A lone histidine sits among the leucines, arginines and lysines of a largely helical site on the target, small ribosomal subunit protein uS15 from Helicobacter pylori. The binder is a nanobody. All structures and outcomes here are computed predictions, with no laboratory measurement behind them.

Target sequence: MALNLEKKQEIIKAFATKENDTGSCEVQVALLNERIKLLTEHLKANPKDHSSRLGLLKLVAQRRNLLKYIKRTNHARYVVLIEKLGIKDR

Starting nanobody: EVQLVESGGGVVQPGGSLRLSCAASGFDVKLNALYWYRQAAGIERELIASIDPVEETYYVDSVKGRFTISRDNSENTMYLQMNSLRAEDTGLYYCAKDGDDSQPHSLGPDDDLLVWGQGTLVTVSS

The predicted pose of the binder on its target:
């Protein structure tokens, strides 16, 4: 699931940790999170689309790896990020 | 009740082979996508292989050519044949199937995307 340009820019602006931040871990997690939401909705309508299900599992793993990295390297940024995204830890 | 029970783990020397089994109950393996994951100490578990109802397979690059996923619909069982084993293949191996709901808003192994077995330990050491 691809994000349209407007949504992508909105997410980048909302999650940048400094001016001109377009590629930080927070931005990457936020972009993955939106793609996960879109693919999740697709799979609700198409529950037997196993190829897309495999893709969702890979995206969820990518998001988890980045979040674990942020948690390990800067716990304060991690707490803010998961609150903004509505992600439960545990 | 849906259950997945792994077996076949053990200790093996580098270059050796093992075959893991995942016995399923409460659902038909032929109608479901099925997955093998592994978890080494200190590392997040990773998807290493999958098979779908039309026998399309996926393998992560680190196991391609060495591992083969298969299933026996008459025994309702999935297998992972592991050849040319390396020390880095050491870990807990889990089988999994698609769950009922997909609300991927947690980091834990209780993610509703998959239903998990209990795992079987593979140790590759000399």
């Amino acid at each position: 699931m691809a994000l349209n340009l407007e949504k992508k820019q909105e997410i980048i602006k909302a999650f940048a940790t400094k001016e001109n931040d377009t590629g930080s871990c927070e931005v990457q997690v936020a972009l993955l999170n939106e793609r996960i939401k879109l693919l999740t909705e697709h799979l609700k309508a198409n529950p037997k689309d196993h190829s897309s299900r495999l893709g969702l599992l890979k995206l969820v793993a990518q998001r988890r790896n980045l979040l674990k990295y942020i948690k390990r390297t800067n716990h304060a940024r991690y707490v803010v990020l998961i609150e903004k995204l509505g992600i439960k830890d545990r | 009740e849906v259950q997945l029970v792994e077996s076949g783990g053990g200790v093996v020397q580098p270059g050796g082979s093992l075959r893991l089994s995942c016995a399923a109950s409460g659902f038909d393996v032929k109608l479901n996508a099925l997955y093998w994951y592994r978890q080494a100490a200190g590392i997040e578990r990773e998807l290493i292989a999958s098979i779908d109802p039309v026998e399309e397979t996926y393998y992560v690059d680190s196991v391609k050519g060495r591992f083969t996923i298969s299933r026996d619909n008459s025994e309702n069982t999935m297998y992972l044949q592991m050849n040319s084993l390396r020390a880095e293949d050491t870990g807990l191996y889990y089988c999994a199937k698609d769950g009922d709901d997909s609300q991927p808003h947690s980091l834990g192994p209780d993610d509703d995307l998959l239903v998990w077995g209990q795992g079987t330990l593979v140790t590759v050491s000399s």

Numbering is sequential along each chain and follows no antibody scheme. Every swap is in the binder and is judged against the running best, initially the starting nanobody.

## Trial 1: Two CDR3 leucines

L to W at position 113 and L to Q at position 114 replace leucines that both touch target L57, with L113 also reaching target V60. The predicted result is, in short, much worse. No reliable pose emerges; added bulk or polarity may suit this hydrophobic patch poorly.

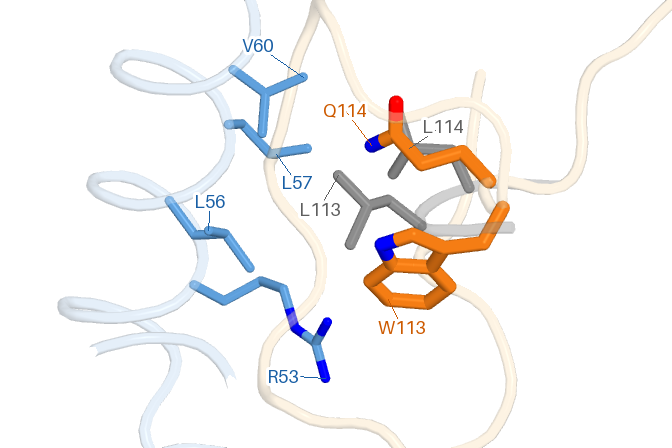
The swaps at 113 and 114 on the earlier pose near target L57 and V60, with old side chains gray, new ones orange and target residues blue. Here and below, any dashes link polar atoms that lie close in one sampled model; the text goes by what most predictions agree on, which may be fewer bonds.

## Trial 2: Central CDR3

The swaps are S to G at position 102, P to L at 104, H to G at 105 and L to G at 107. S102 grazes the target, P104 meets target I36, V60 and R63, and H105 and L107 hydrogen-bond to the backbone of target K88. Predicted affinity turns out far lower. The binder's placement is uncertain, perhaps because adding glycines and removing proline loosens the loop.

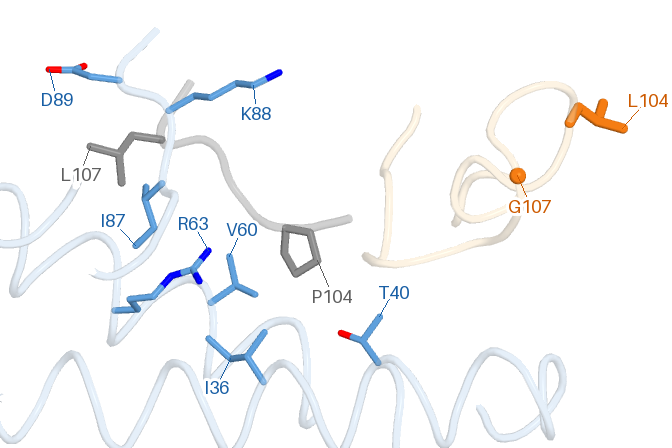
The swaps at 104 and 107, overlaid near target I36, V60 and K88.

## Trial 3: CDR2 and CDR3

Y to H at position 58 joins P to S at 104, L to F at 113 and L to D at 114. Y58 rests against target L54 and K58, while the others cover target I36, L57 and V60. Modelled affinity moves sharply downward. No dependable complex forms, plausibly because several nonpolar contacts turn polar.

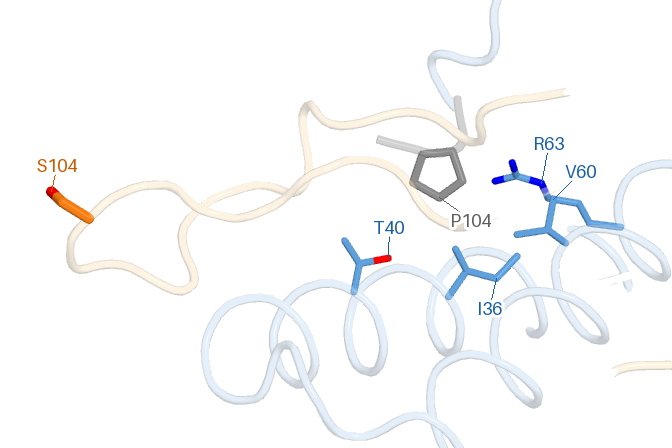
P to S at 104, overlaid near target I36, V60 and R63.

## Trial 4: Positions 105 and 107

H to G at position 105 and L to Y at 107 alter both backbone partners of target K88. L107 also nestles against target L67, Y78 and I87. Predicted engagement wanes greatly. The pose is unresolved; tyrosine may fit poorly, or glycine may loosen the backbone pairing.

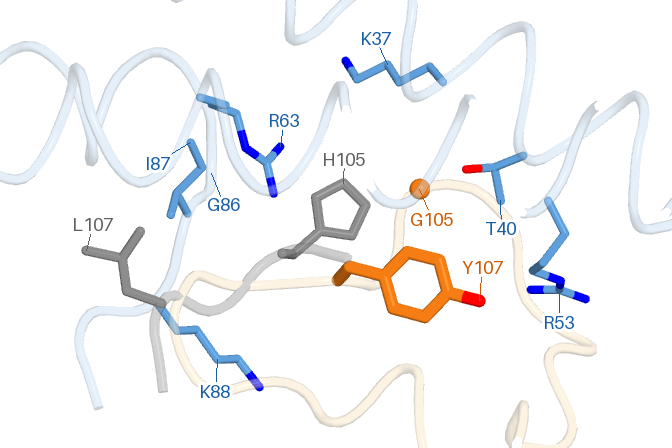
The swaps at 105 and 107, overlaid near target R63, I87 and K88.

## Trial 5: Two tyrosines and CDR3

This trial combines Y to A at position 35, Y to D at 58, Q to I at 103 and S to K at 106. The tyrosines cover target L54, L57 and K58, while the others make only glancing contact. The prediction, put briefly, is far worse. No trustworthy pose results, and lost aromatic cover is one likely cause.

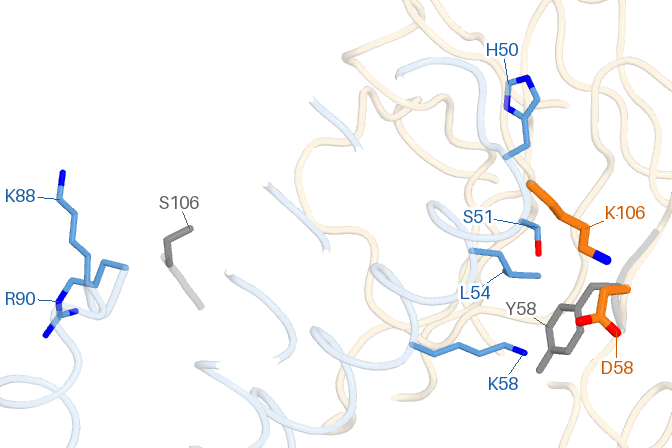
The swaps at 58 and 106, overlaid near target L54, K58 and K88.

## Trial 6: Charges and shapes

The swaps are D to R at position 52, Y to F at 58, D to G at 98 and L to I at 113. D52 touches target H50, D98 forms a salt bridge with target R53, and the others meet target L54, L57, K58 and V60. Computed affinity proves much lower. The new contacts are uncertain, but an added arginine may be unwelcome on this basic surface.

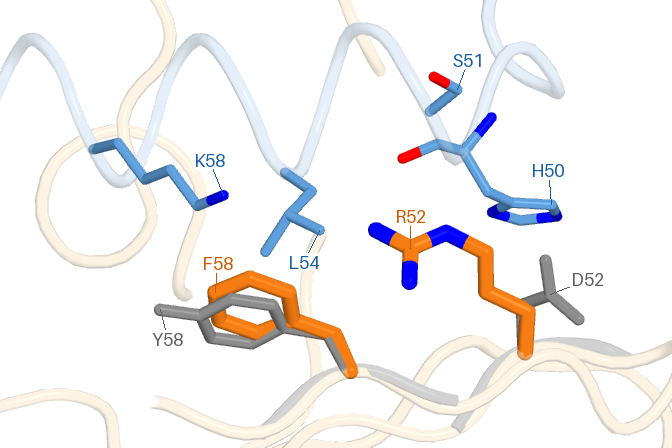
The swaps at 52 and 58, overlaid near target H50, L54 and K58.

## Trial 7: Positions 98 and 114

D to E at position 98 lengthens the partner of target R53, and L to S at 114 shrinks a partner of target L57. Expected affinity falls steeply. The binder has no reliable placement. Since charge is preserved, altered reach or lost hydrophobic contact may be responsible.

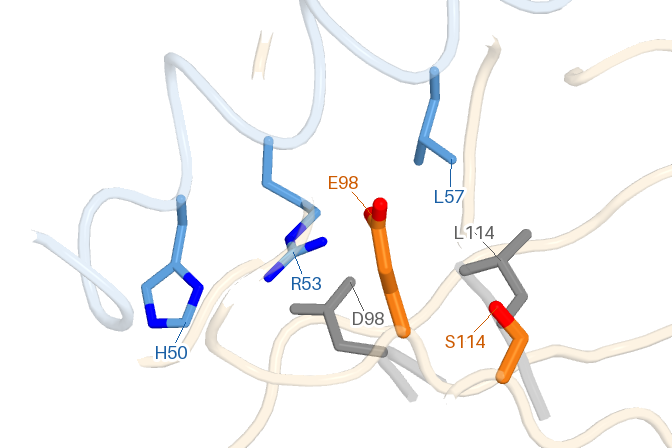
The swaps at 98 and 114, overlaid near target R53 and L57.

## Trial 8: Contacts and periphery

S to R at position 50 accompanies Y to Q at 58, Q to S at 103 and L to V at 113. S50 and Q103 brush target L54 and K44 respectively; Y58 and L113 lie along the target helix from L54 to V60. Modelled engagement weakens severely. The pose is doubtful, possibly because polar side chains now face target L54.

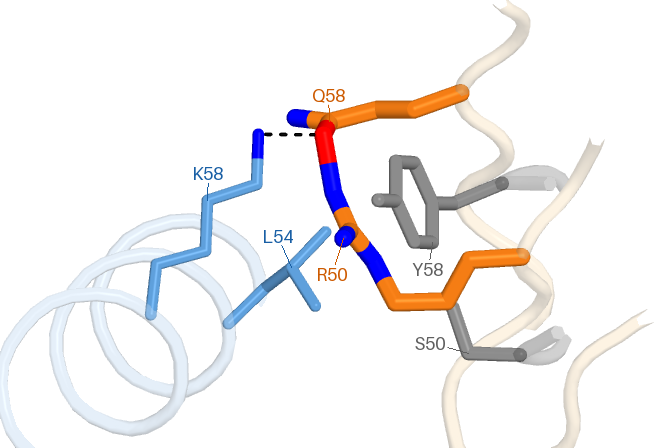
The swaps at 50 and 58 beside target L54 and K58.

## Trial 9: Positions 104 to 107

The swaps are P to L at position 104, H to G at 105, S to V at 106 and L to Y at 107. This stretch hydrogen-bonds through its backbone to target R63 and K88. The computed verdict is much worse. No convincing pose appears, so the loop may have lost the shape that aligns those bonds.

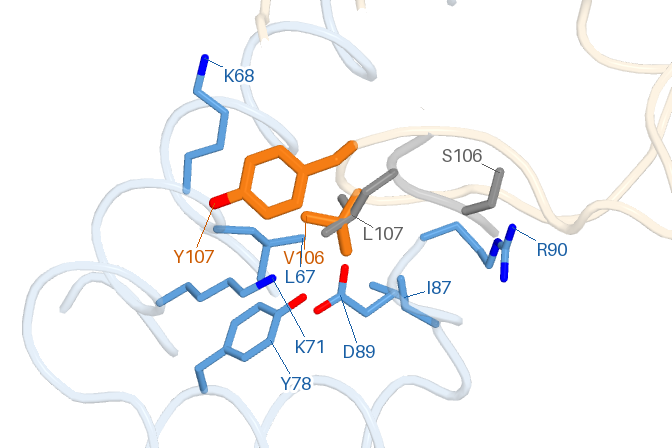
The swaps at 106 and 107 near target L67, Y78 and I87.

## Trial 10: Positions 107 and 114

L to K at position 107 and L to S at 114 replace one leucine touching target L67, Y78 and I87 and another touching target L57. Predicted affinity comes out far lower. Contacts cannot be assigned, but both hydrophobic patches probably lose a suitable partner.

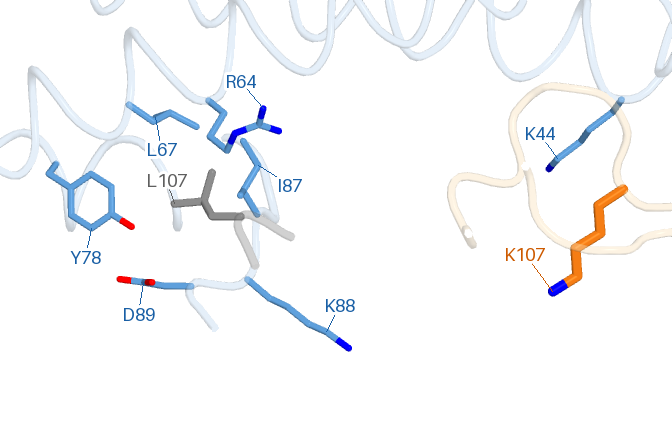
L to K at 107, overlaid near target L67, Y78 and I87.

## Trial 11: All three loops

Y to N at position 35 comes with D to E at both 52 and 98, and S to W at 106. The first three touch target L57, H50 and R53 respectively, while S106 skims target R63 and K88. Modelled affinity drops a long way. Without a dependable pose, the contacts offer no explanation.

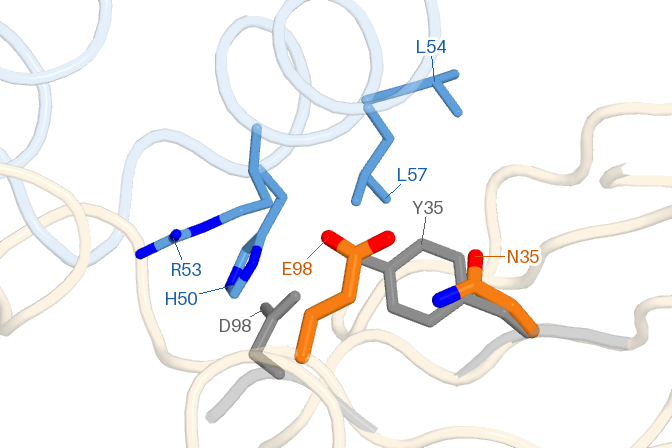
The swaps at 35 and 98, overlaid near target R53 and L57.

## Trial 12: Three aspartates and a glycine

The swaps are D to H at positions 52 and 98, G to F at 108 and D to E at 110. D52 touches target H50 and D98 pairs with target R53, whereas G108 and D110 have no consistent partner. Predicted engagement intensifies greatly, and all four swaps enter the running best.

H52 and H98 keep the same neighbors, and binder D101 takes over the salt bridge to target R53. F108 lies against target R64, while E110 forms a salt bridge with that arginine and touches target V60. Binder S106 gains a backbone hydrogen bond to target R63, and binder L113 loses its contacts. An aromatic ring and a longer acid plausibly complement both the flat surface and the charge of R64, though no swap is tested alone.

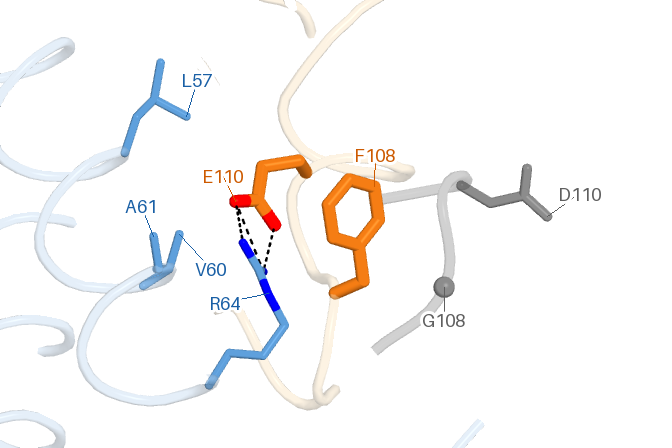
The swaps at 108 and 110 near target V60 and R64, with the old binder laid onto the new pose.

## Trial 13: Positions 31 and 105

L to D at position 31 replaces a residue that grazes target H50, and H to I at 105 changes a backbone partner of target K88. In a word, the prediction is better, and both swaps are carried forward. D31 makes no lasting contact, while I105 keeps the hydrogen bond and also leans on K88. Isoleucine may suit the lysine's hydrocarbon stem, although D31 could help through general attraction to the basic target.

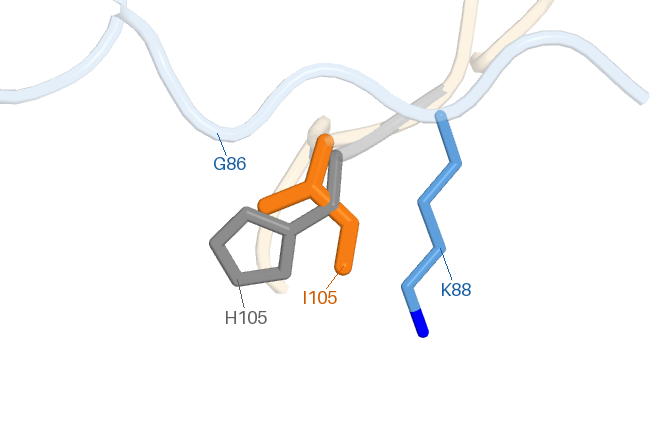
H to I at 105 beside target G86 and K88.

## Trial 14: Along CDR3

I to G at position 105 and S to V at 106 accompany two reversions, F to G at 108 and E to D at 110. The outgoing residues contact target K88, R63, R64 and V60. Computed affinity turns out far lower.

The pose shifts: G105 bonds to target R63, V106 and G108 pair with the backbone of target K88, and D110 bridges to target K71 but sits near the like-charged target D89. The loop appears to slip out of register, giving up its hold on R64.

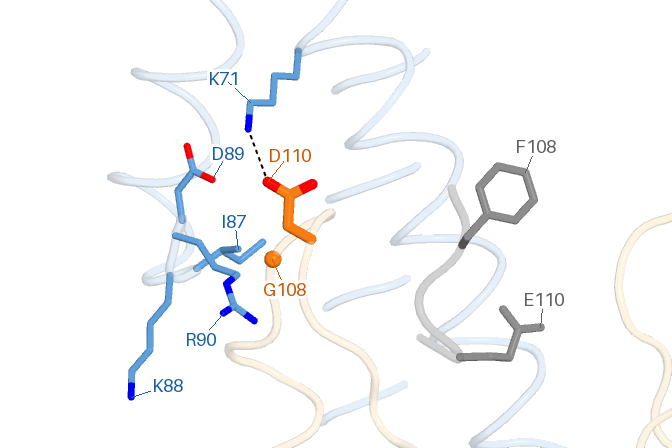
The swaps at 108 and 110 near target K71, K88 and D89, with the old binder laid onto the new pose.

## Trial 15: Positions 108 and 114

F to W at position 108 enlarges the ring on target R64, and L to K at 114 puts a charge on a partner of target L57. Expected affinity moves far downward. No reliable pose remains; tryptophan may be too large, or lysine may be ill suited to a leucine flanked by basic residues.

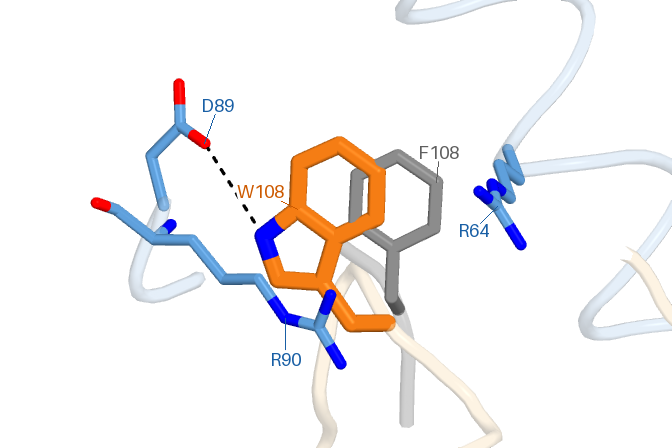
F to W at 108 near target R64, D89 and R90.

## Trial 16: Positions 33 and 107

The swaps are A to Y at position 33 and L to D at 107. A33 touches target H50, while L107 now lies against target R64, L67 and D89 and bonds to target K88. Predicted engagement fades sharply.

In a shifted pose, Y33 spreads over target H50, S51 and L54, and binder H52 and P53 lose H50. D107 hydrogen-bonds to target R63 and K88 but lacks the leucine's packing. Crowding at 33 or lost nonpolar contact at 107 could explain the decline.

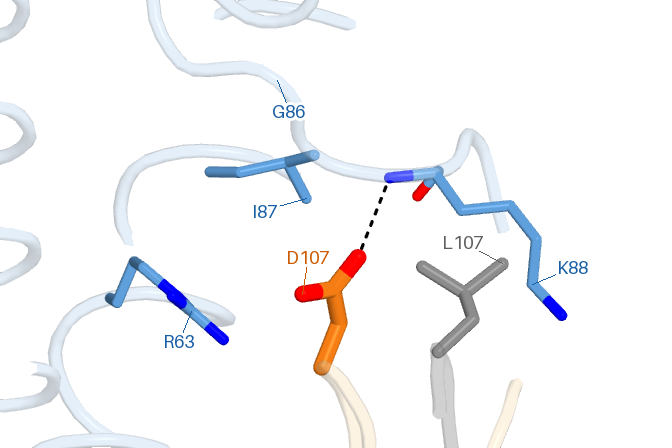
L to D at 107 near target R63 and K88, with the old binder laid onto the new pose.

## Trial 17: Hydrophobic exchanges

I to W at position 105 and L to I at 107 reshape both residues paired with target K88. The predicted outcome, in a word, is worse. W105 touches target K37 instead, I107 only brushes target I87, K88 and R90, and both backbone bonds disappear. Bulk at 105 or branching near the backbone at 107 may disturb the pairing.

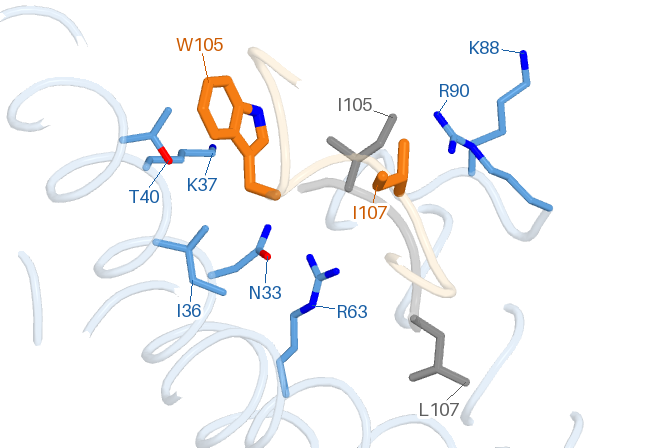
The swaps at 105 and 107 near target K37 and K88, with the old binder laid onto the new pose.

## What the predictions favor

The best design comes from trial 13 and carries D31, H52, H98, I105, F108 and E110. It is predicted to bind far better than the start, with moderate confidence in the modelled interface.

Final nanobody: EVQLVESGGGVVQPGGSLRLSCAASGFDVKDNALYWYRQAAGIERELIASIHPVEETYYVDSVKGRFTISRDNSENTMYLQMNSLRAEDTGLYYCAKHGDDSQPISLFPEDDLLVWGQGTLVTVSS

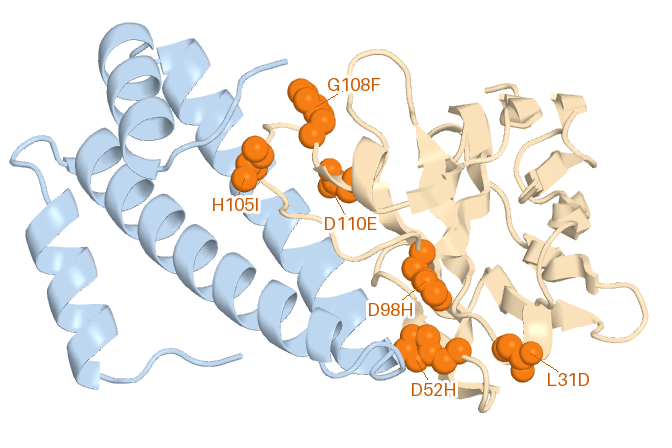
The final complex, with the target pale blue, the binder pale orange and side chains that differ from the start as orange spheres.

The predictions favor an interface carried mainly by CDR3. Proline at binder position 104 fits against target I36, T40 and V60, while isoleucine at 105 and leucine at 107 combine nonpolar contact with backbone bonds to target K88. Phenylalanine at 108 and glutamate at 110 surround target R64, and binder acids D101 and E44 pair with target R53 and K68. Binder Y35, Y58 and L114 cover target L54 and L57, and a small residue at 33 leaves room for binder H52 and P53 at target H50.

Because the swaps come in groups, the cautions are inferences. The predictions argue against adding glycines to central CDR3, replacing L107 even with isoleucine, and placing small polar or charged side chains over the target's exposed leucines.